The binder covered a largely hydrophobic surface of strands and loops on a bacterial hydrogenase formation chaperone of the HypC/HybG/HupF family. The binder was a 126-residue nanobody, numbered here sequentially rather than by an antibody scheme. All structures, and the effect of every edit on the interface, were predicted computationally rather than measured.

Target sequence: MCLGIPGKIIEINQTIGVKMAKIDFGGVIREACIEAIPEAKIGDYTIIHAGFALNILSEKEALETLSLLQDISDFNNDLEPDEQEF

Starting nanobody: QVQLQESGGGLVQAGGSLTLSCAVSGLTLSTYFVGWFRQAPGKEREFVAAIDWDGSYTYYTDSVKGRFTISRDNAKNTVFLQMNSLKPEDTAVYYCAAFEEEFDPERGESTFSFYWGQGTQVTVSS

Folding the sequences together gives this model.
């Protein structure tokens, strides 16, 4: 699930000759190469694979994904899997 | 160790075609992408095209879309850049590059490394 969590691009630079971004995953900042998505802008969402941002998610798509992850967590807490089975 | 060797550069007339090759050795599971960059005289090195190592993604800078095609062979040890409809502004040294991530589980961080070939000159005359 962590590999599928969207992050928000908060900074873009080319200081090492390759376009890089800082990406915010709910307070945790990761760096990634964004040369595969040259149209990416600050505020866009992406999923990082191995230090490379592979796609641009719309804000709607990203928020839907984050909401689903939260709903899964809430569902698990409400049902507590051990109690459910016994 | 990743090692990269470019070939196929040369002098070509505007409107012509040229195929660049990049022989890649020393790949590990950490090598995710191979790509092409170029540097024209007096300019910064710029991205041209990239292909992921299993060949599922290709990406191009806007100025080469529809003219250049990145590909790889079945053995996945050679990456090609087919350049068609060449223009004088495509004149540059072309570098092959490989991208690696080294994840440090102790720090919870990744280090992103680039390995560069020596470059091959492409000159497009008007």
């Amino acid at each position: 699930m962590c590999l599928g969590i969207p992050g928000k691009i908060i900074e873009i630079n080319q200081t090492i000759g390759v376009k890089m971004a800082k990406i915010d995953f709910g307070g945790v900042i990761r760096e990634a190469c964004i040369e595969a998505i040259p149209e990416a802008k600050i505020g866009d969402y992406t999923i990082i694979h191995a230090g490379f941002a592979l796609n641009i998610l719309s804000e709607k798509e990203a928020l839907e994904t984050l909401s689903l992850l939260q709903d899964i967590s809430d569902f698990n807490n409400d049902l507590e899997p051990d109690e459910q089975e016994f | 160790q990743v090692q990269l060797q470019e070939s196929g550069g040369g002098l070509v007339q505007a409107g012509g075609s040229l195929t660049l090759s990049c022989a890649v050795s020393g790949l590990t599971l950490s090598t995710y992408f191979v790509g092409w960059f170029r540097q024209a005289p007096g300019k910064e090195r710029e991205f041209v095209a990239a292909i992921d190592w299993d060949g599922s993604y290709t990406y191009y800078t806007d100025s080469v879309k529809g003219r250049f095609t990145i590909s790889r062979d079945n053995a996945k040890n050679t990456v090609f850049l087919q350049m068609n409809s060449l223009k004088p502004e495509d004149t540059a040294v072309y570098y092959c590059a490989a991208f690696e991530e080294e994840f440090d589980p102790e720090r919870g961080e990744s280090t992103f490394s680039f390995y560069w070939g020596q470059g091959t000159q492409v000159t497009v005359s008007s």

At the start, CDR1 residues Tyr32 and Phe33 rested on target Ala50 and Phe52, respectively. In CDR3, Phe112 met target Met20, and Phe114 met target Ile16 and Val18. From the framework, Phe37 and Trp116 touched target Val18, and Phe47 lay against target Glu35.

Changing binder Phe33 to Ala and Tyr59 to Phe left predicted binding about the same. In a shifted pose, Ala33 met target Ala50 instead of Phe52, and Phe59 settled against target Leu54, which the tyrosine had only grazed. Binder Ala50 reached target Phe52, perhaps compensating for the missing ring. The starting design was retained.

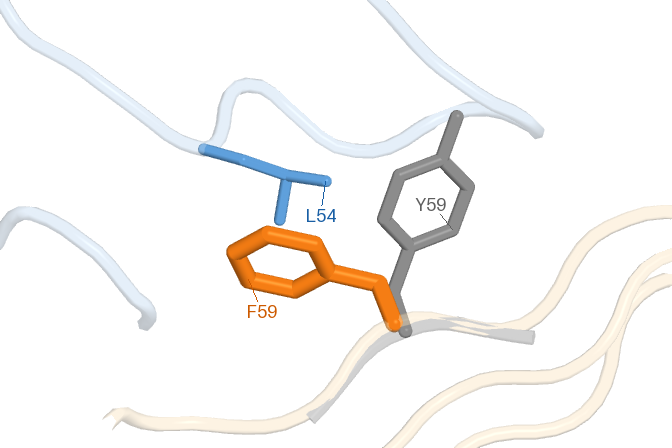
Tyr59 to Phe near target Leu54, overlaid in the new pose, with the old side chain gray, the new one orange and target residues blue. These views use one predicted model apiece and draw its polar contacts as dashes; the text counts only contacts that most of the models share.

Trp53 to Phe made no appreciable difference in silico. The tryptophan had no consistent partner, whereas Phe53 touched target Ala50, as binder Phe33 now did too. These added contacts brought no evident benefit, and the edit was not kept.

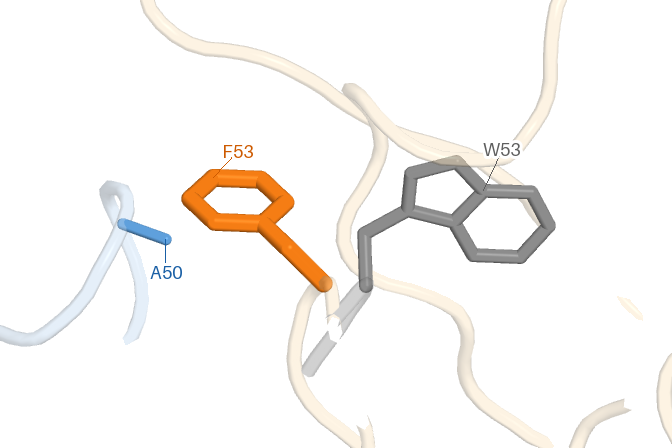
Trp53 to Phe beside target Ala50.

A variant combining Tyr57 to Lys, Tyr59 to Asn and Phe114 to Tyr underperformed the starting design in silico. It could not be placed reliably on the target, so its contacts were unknown. Phe114 had lain on target Ile16 and Val18, where a hydroxyl might be unwelcome, but no single edit could be blamed.

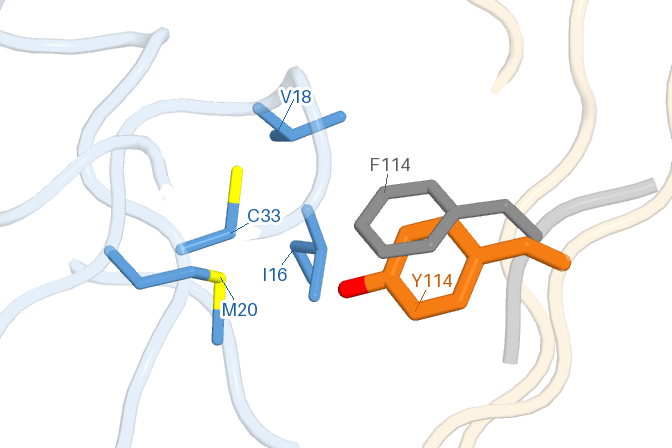
Phe114 to Tyr, overlaid on the earlier pose, with target Ile16, Val18, Met20 and Cys33.

With Tyr32 to Leu, Phe33 to Thr and Tyr57 to Phe, predicted binding was essentially unchanged. The pose moved, and position 32 lost target Ala50, while Thr33 touched both that residue and target Phe52. Position 57, previously unengaged, met target His49 and Leu54. Gains and losses may have cancelled, and the edits were set aside.

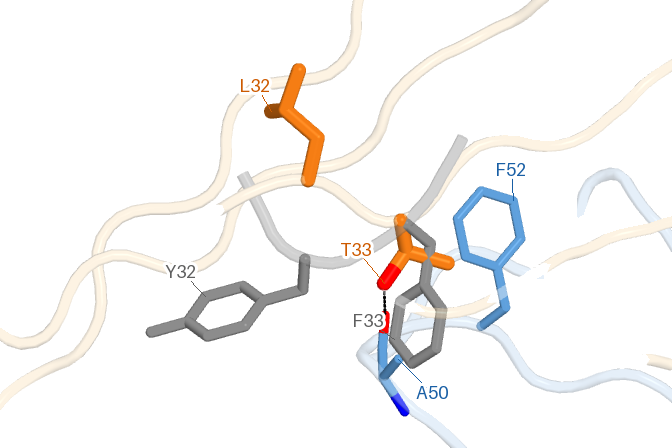
Phe33 to Thr and Tyr32 to Leu, overlaid in the new pose, with target Ala50 and Phe52.

Tyr57 to Phe, Glu101 to Tyr and Phe112 to Ile were together predicted to impair binding. Of the original residues, only Phe112 had a steady contact, with target Met20. The variant gave no dependable binding geometry from which to trace the cause.

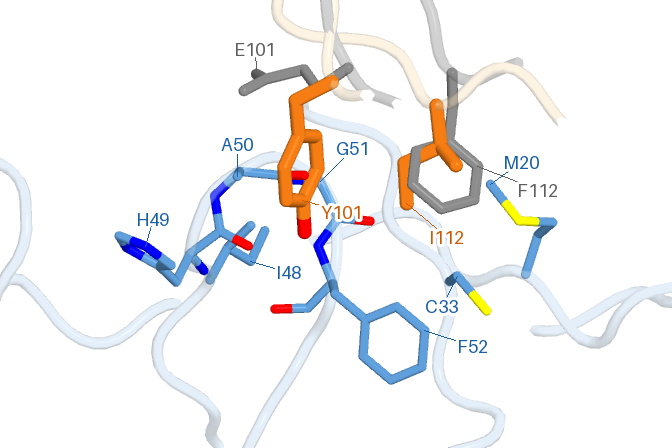
Phe112 to Ile and Glu101 to Tyr, overlaid on the earlier pose, with target Met20, Cys33 and Ile48 through Phe52.

When Tyr59 to Met was paired with Phe99 to Met, the modelled interface improved. Tyr59 had merely brushed target Leu54, but Met59 lay against target Ala36, Phe52 and Leu54. Met99 reached target Cys33, Gly51 and Phe52, where Phe99 had made no lasting contact. Flexible, nonpolar methionines may have fitted around target Phe52 better than rigid rings, although their contributions were not separated. This became the best design so far.

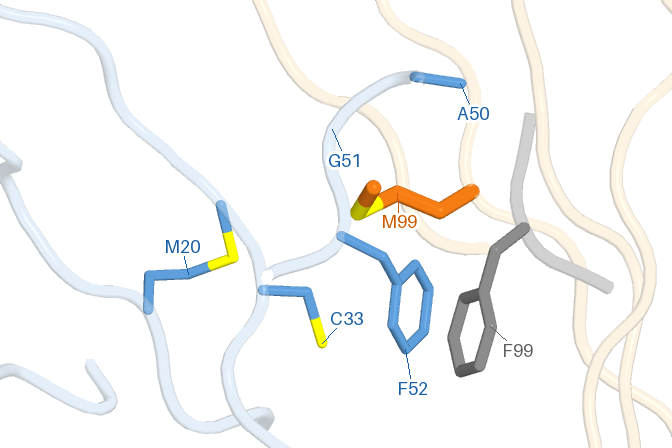
Phe99 to Met among target Met20, Cys33, Ala50, Gly51 and Phe52.

On that background, Asp52 to Thr was neutral for predicted binding. The aspartate's hydrogen bond to target His49 gave way to a threonine contact with target Ala50. A new salt bridge between binder Glu101 and target Arg30 may have offset the loss. The edit was not carried forward.

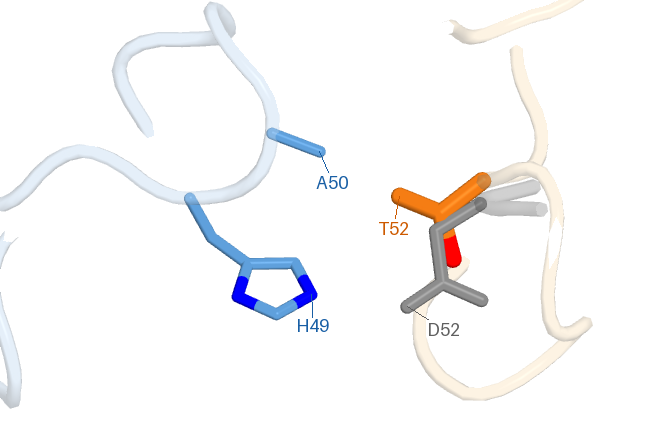
Asp52 to Thr beside target His49 and Ala50.

Phe112 to Ile with Phe114 to His was predicted to weaken binding. Ile112 kept target Met20 and Glu31 and made a backbone hydrogen bond to the latter, but lost target Gly51. Position 114 moved from target Val18 to Ile16, and binder Met99 lost target Cys33 and Gly51. Poorer nonpolar coverage, from either edit, was a plausible cause.

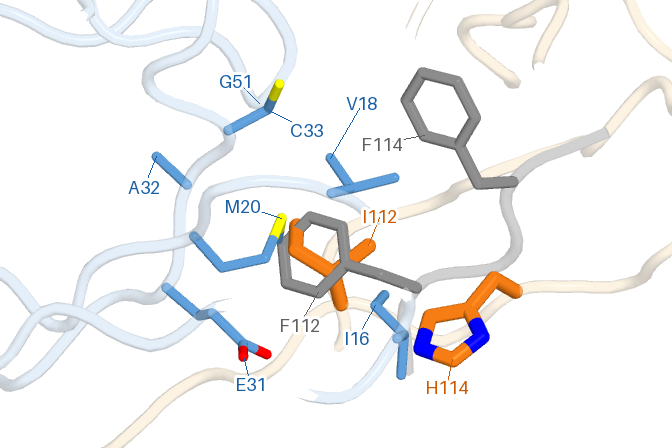
Phe112 to Ile and Phe114 to His with target Ile16, Val18, Met20, Glu31 and Gly51.

The Tyr32 to Ser variant outperformed the best design so far in silico. In the double-methionine design, Tyr32 no longer had a steady target contact. Ser32 sat against target Ala50 and hydrogen-bonded to its backbone, suggesting that the short side chain held a hydroxyl at a suitable distance from this loop. The edit was kept alongside both methionines.

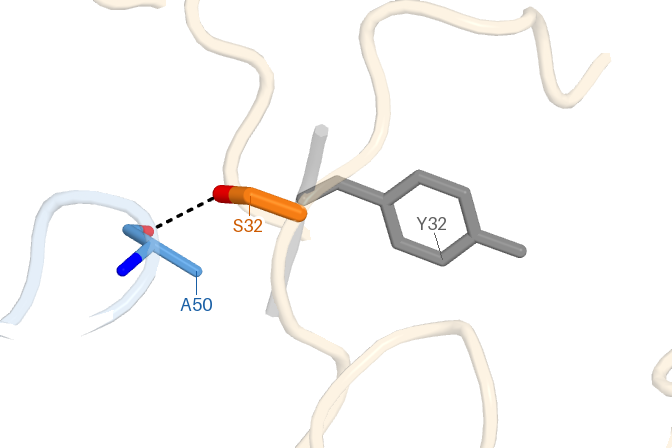
Tyr32 to Ser beside target Ala50.

The modelled interface deteriorated on changing Phe112 to Tyr. The ring still touched target Met20, Glu31 and Gly51, and the tyrosine added a hydrogen bond to the Glu31 backbone. However, binder Ser32 lost its hold on target Ala50, so the local gain may have cost a more useful interaction elsewhere.

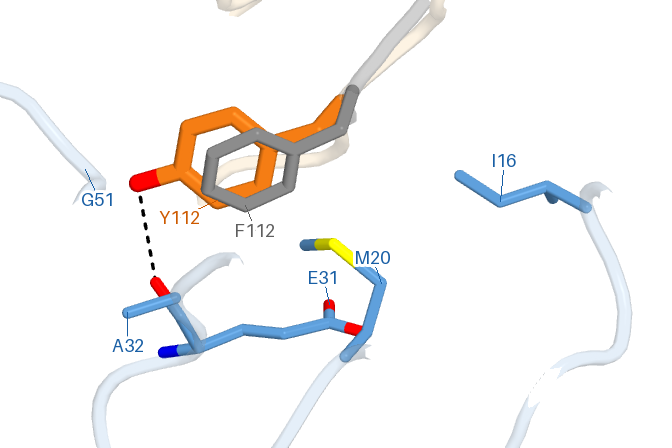
Phe112 to Tyr with target Met20, Glu31 and Gly51.

Combining Met59 to Phe, Ser110 to Arg and Phe112 to Tyr was predicted to impair binding. Phe59 preserved the methionine's contacts with target Phe52 and Leu54. Ser110 had skimmed target Glu31, whereas Arg110 brought a positive charge near target Arg30. Binder Met99 lost target Phe52, and Ser32 again parted from target Ala50, as it had with Tyr112 alone, which made the tyrosine a likely contributor.

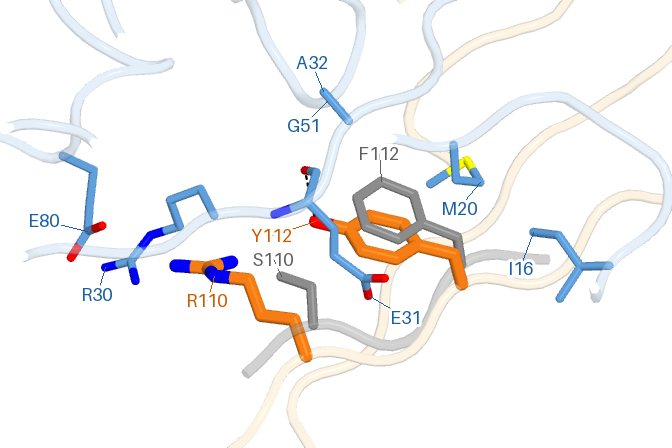
Phe112 to Tyr and Ser110 to Arg with target Met20, Arg30 and Glu31.

Ser110 to Arg together with Phe114 to Tyr underperformed by a wide margin in silico. Phe114 had covered target Val18 and Cys33, but no reliable pose emerged for the variant. The earlier Tyr114 variant had also lacked one, hinting that a hydroxyl suited this nonpolar patch poorly, though that edit was never tested alone.

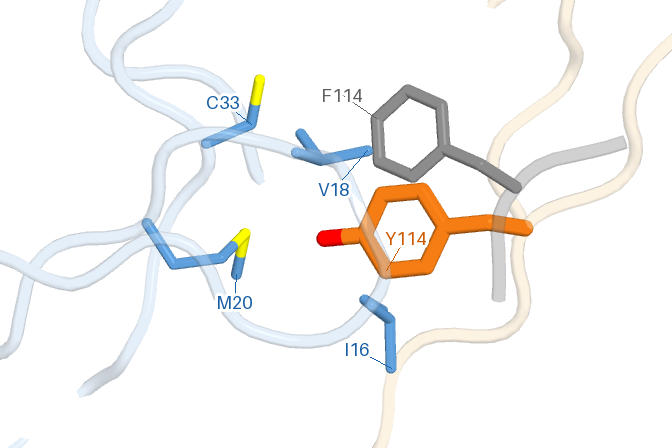
Phe114 to Tyr with target Ile16, Val18, Met20 and Cys33.

Glu101 to Pro and Ser110 to Thr were jointly predicted to weaken binding greatly. Glu101 had only brushed target Ala50 and Gly51, as Ser110 had target Glu31, and neither replacement held a steady contact. Such small losses did not explain the outcome; proline may have distorted the CDR3 backbone.

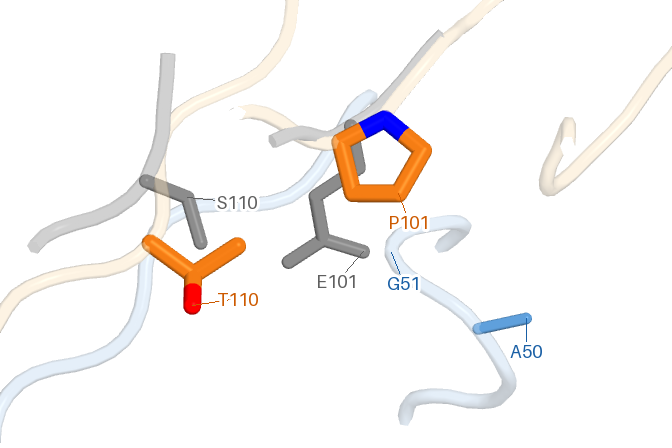
Glu101 to Pro and Ser110 to Thr with target Ala50 and Gly51.

After the single edit Met99 to Asn, the modelled interface deteriorated sharply. Methionine had pressed against target Gly51 and Phe52, while asparagine scarcely reached target Ala50 and Gly51. Binder Arg45 also lost its hydrogen bond to the backbone of target Gly17. A short, polar amide was probably a poor filler for this hydrophobic space.

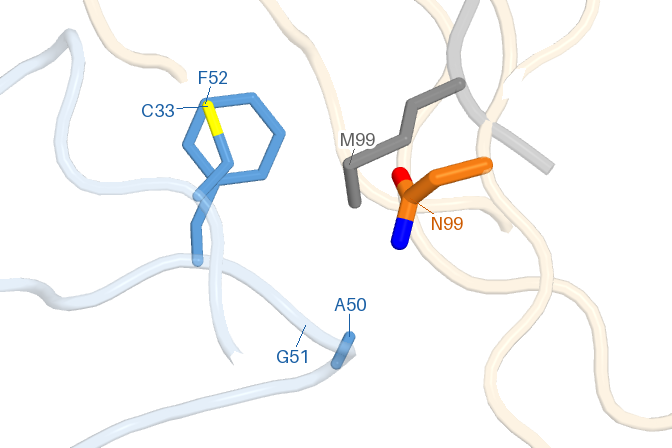
Met99 to Asn with target Cys33, Ala50, Gly51 and Phe52.

Phe112 to Leu underperformed in silico. Leucine retained target Met20, Glu31 and Gly51, added target Ala32 and made a backbone hydrogen bond to Glu31. Further contacts appeared elsewhere, although binder Met99 lost target Gly51. The contacts offered no clear explanation, and Phe112 stayed.

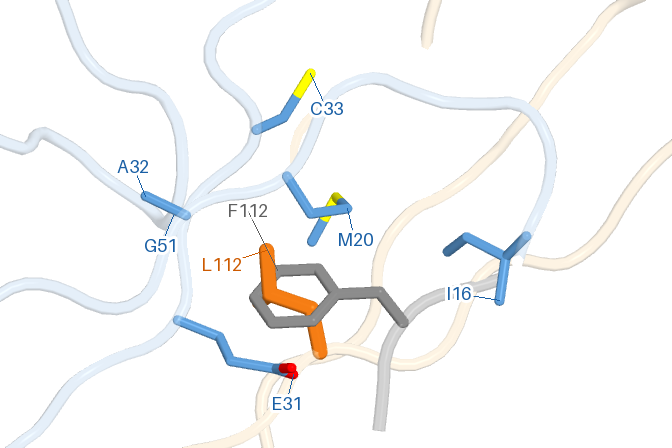
Phe112 to Leu with target Met20, Glu31, Ala32 and Gly51.

A variant carrying Asp52 to Leu, Ser110 to Arg and Phe114 to Met was predicted to strengthen binding. Leu52 gave up the hydrogen bond to target His49 but lay against both that ring and target Phe52. Met114 covered target Ile16 and Val18 instead of Val18 and Cys33, and binder Phe33 picked up target Cys33. Arg110 again sat near the like-charged target Arg30, so better nonpolar fit may have outweighed some repulsion. No edit was isolated, and all three entered the best design so far.

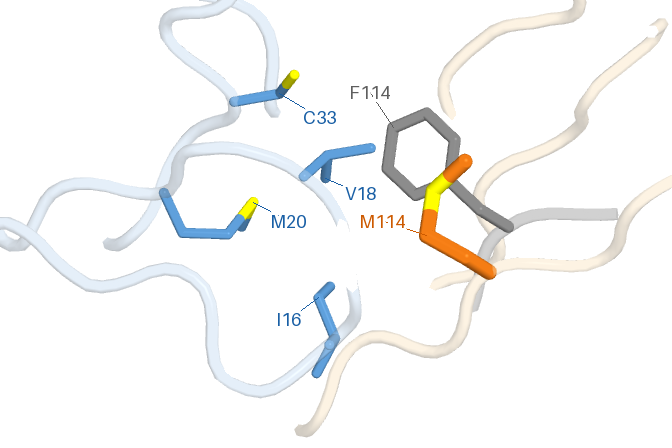
Phe114 to Met with target Ile16, Val18, Met20 and Cys33.

Changing Asp54 to Gly was predicted to impair binding. The aspartate had hydrogen-bonded to target His49, and glycine offered no replacement contact. Binder Ser56 also lost its hydrogen bond to that histidine, and Tyr57 its contact with it, suggesting that Asp54 helped organize CDR2 around the ring. Asp54 was retained.

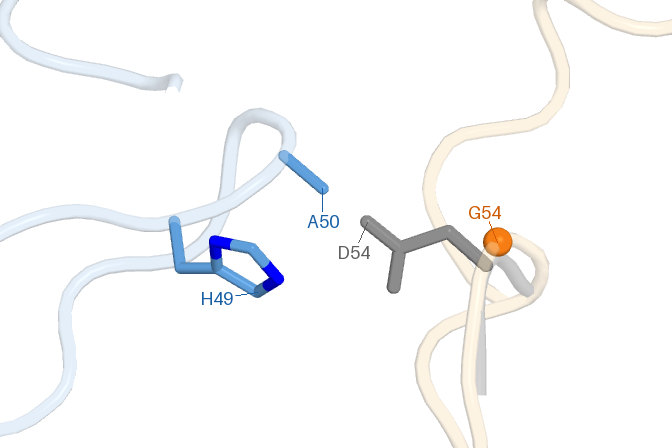
Asp54 to Gly beside target His49 and Ala50.

The best design overall carried Tyr32 to Ser, Asp52 to Leu, Tyr59 to Met, Phe99 to Met, Ser110 to Arg and Phe114 to Met. It far outperformed the starting nanobody in silico, and its interface was predicted with confidence.

Final nanobody: QVQLQESGGGLVQAGGSLTLSCAVSGLTLSTSFVGWFRQAPGKEREFVAAILWDGSYTMYTDSVKGRFTISRDNAKNTVFLQMNSLKPEDTAVYYCAAMEEEFDPERGERTFSMYWGQGTQVTVSS

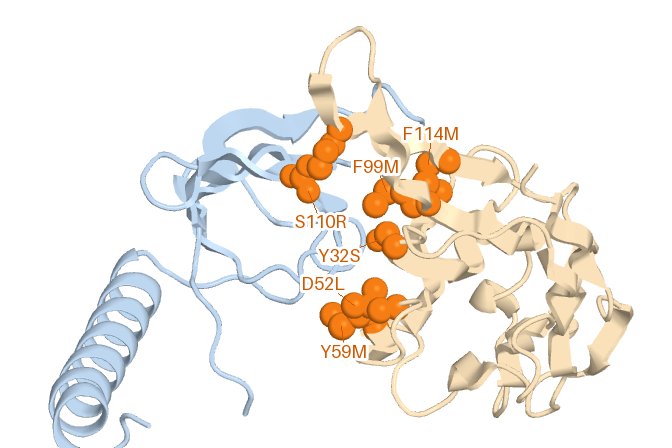
The final complex, with the target pale blue, the binder pale orange and side chains that differ from the start as orange spheres.

Overall, the predictions favored nonpolar side chains over the target's hydrophobic patches. Binder Leu52 and Met59 joined Phe33 and Phe47 around target Phe52, Met99 finished against target Met20 and Cys33, and Met114 joined Phe37 and Trp116 at target Val18. At binder position 112, over target Met20 and Glu31, phenylalanine was preferred to both tyrosine and leucine. Short polar side chains were favored where they had a partner, with Ser32 bonding to the backbone of target Ala50, and Asp54, accompanied by Ser56, to target His49. Arg110 was tolerated in one combination but had no demonstrated benefit. The predictions argued against asparagine at binder position 99 and glycine at 54 and, less certainly because other edits accompanied them, against isoleucine at 112, tyrosine or histidine at 114 and proline at 101.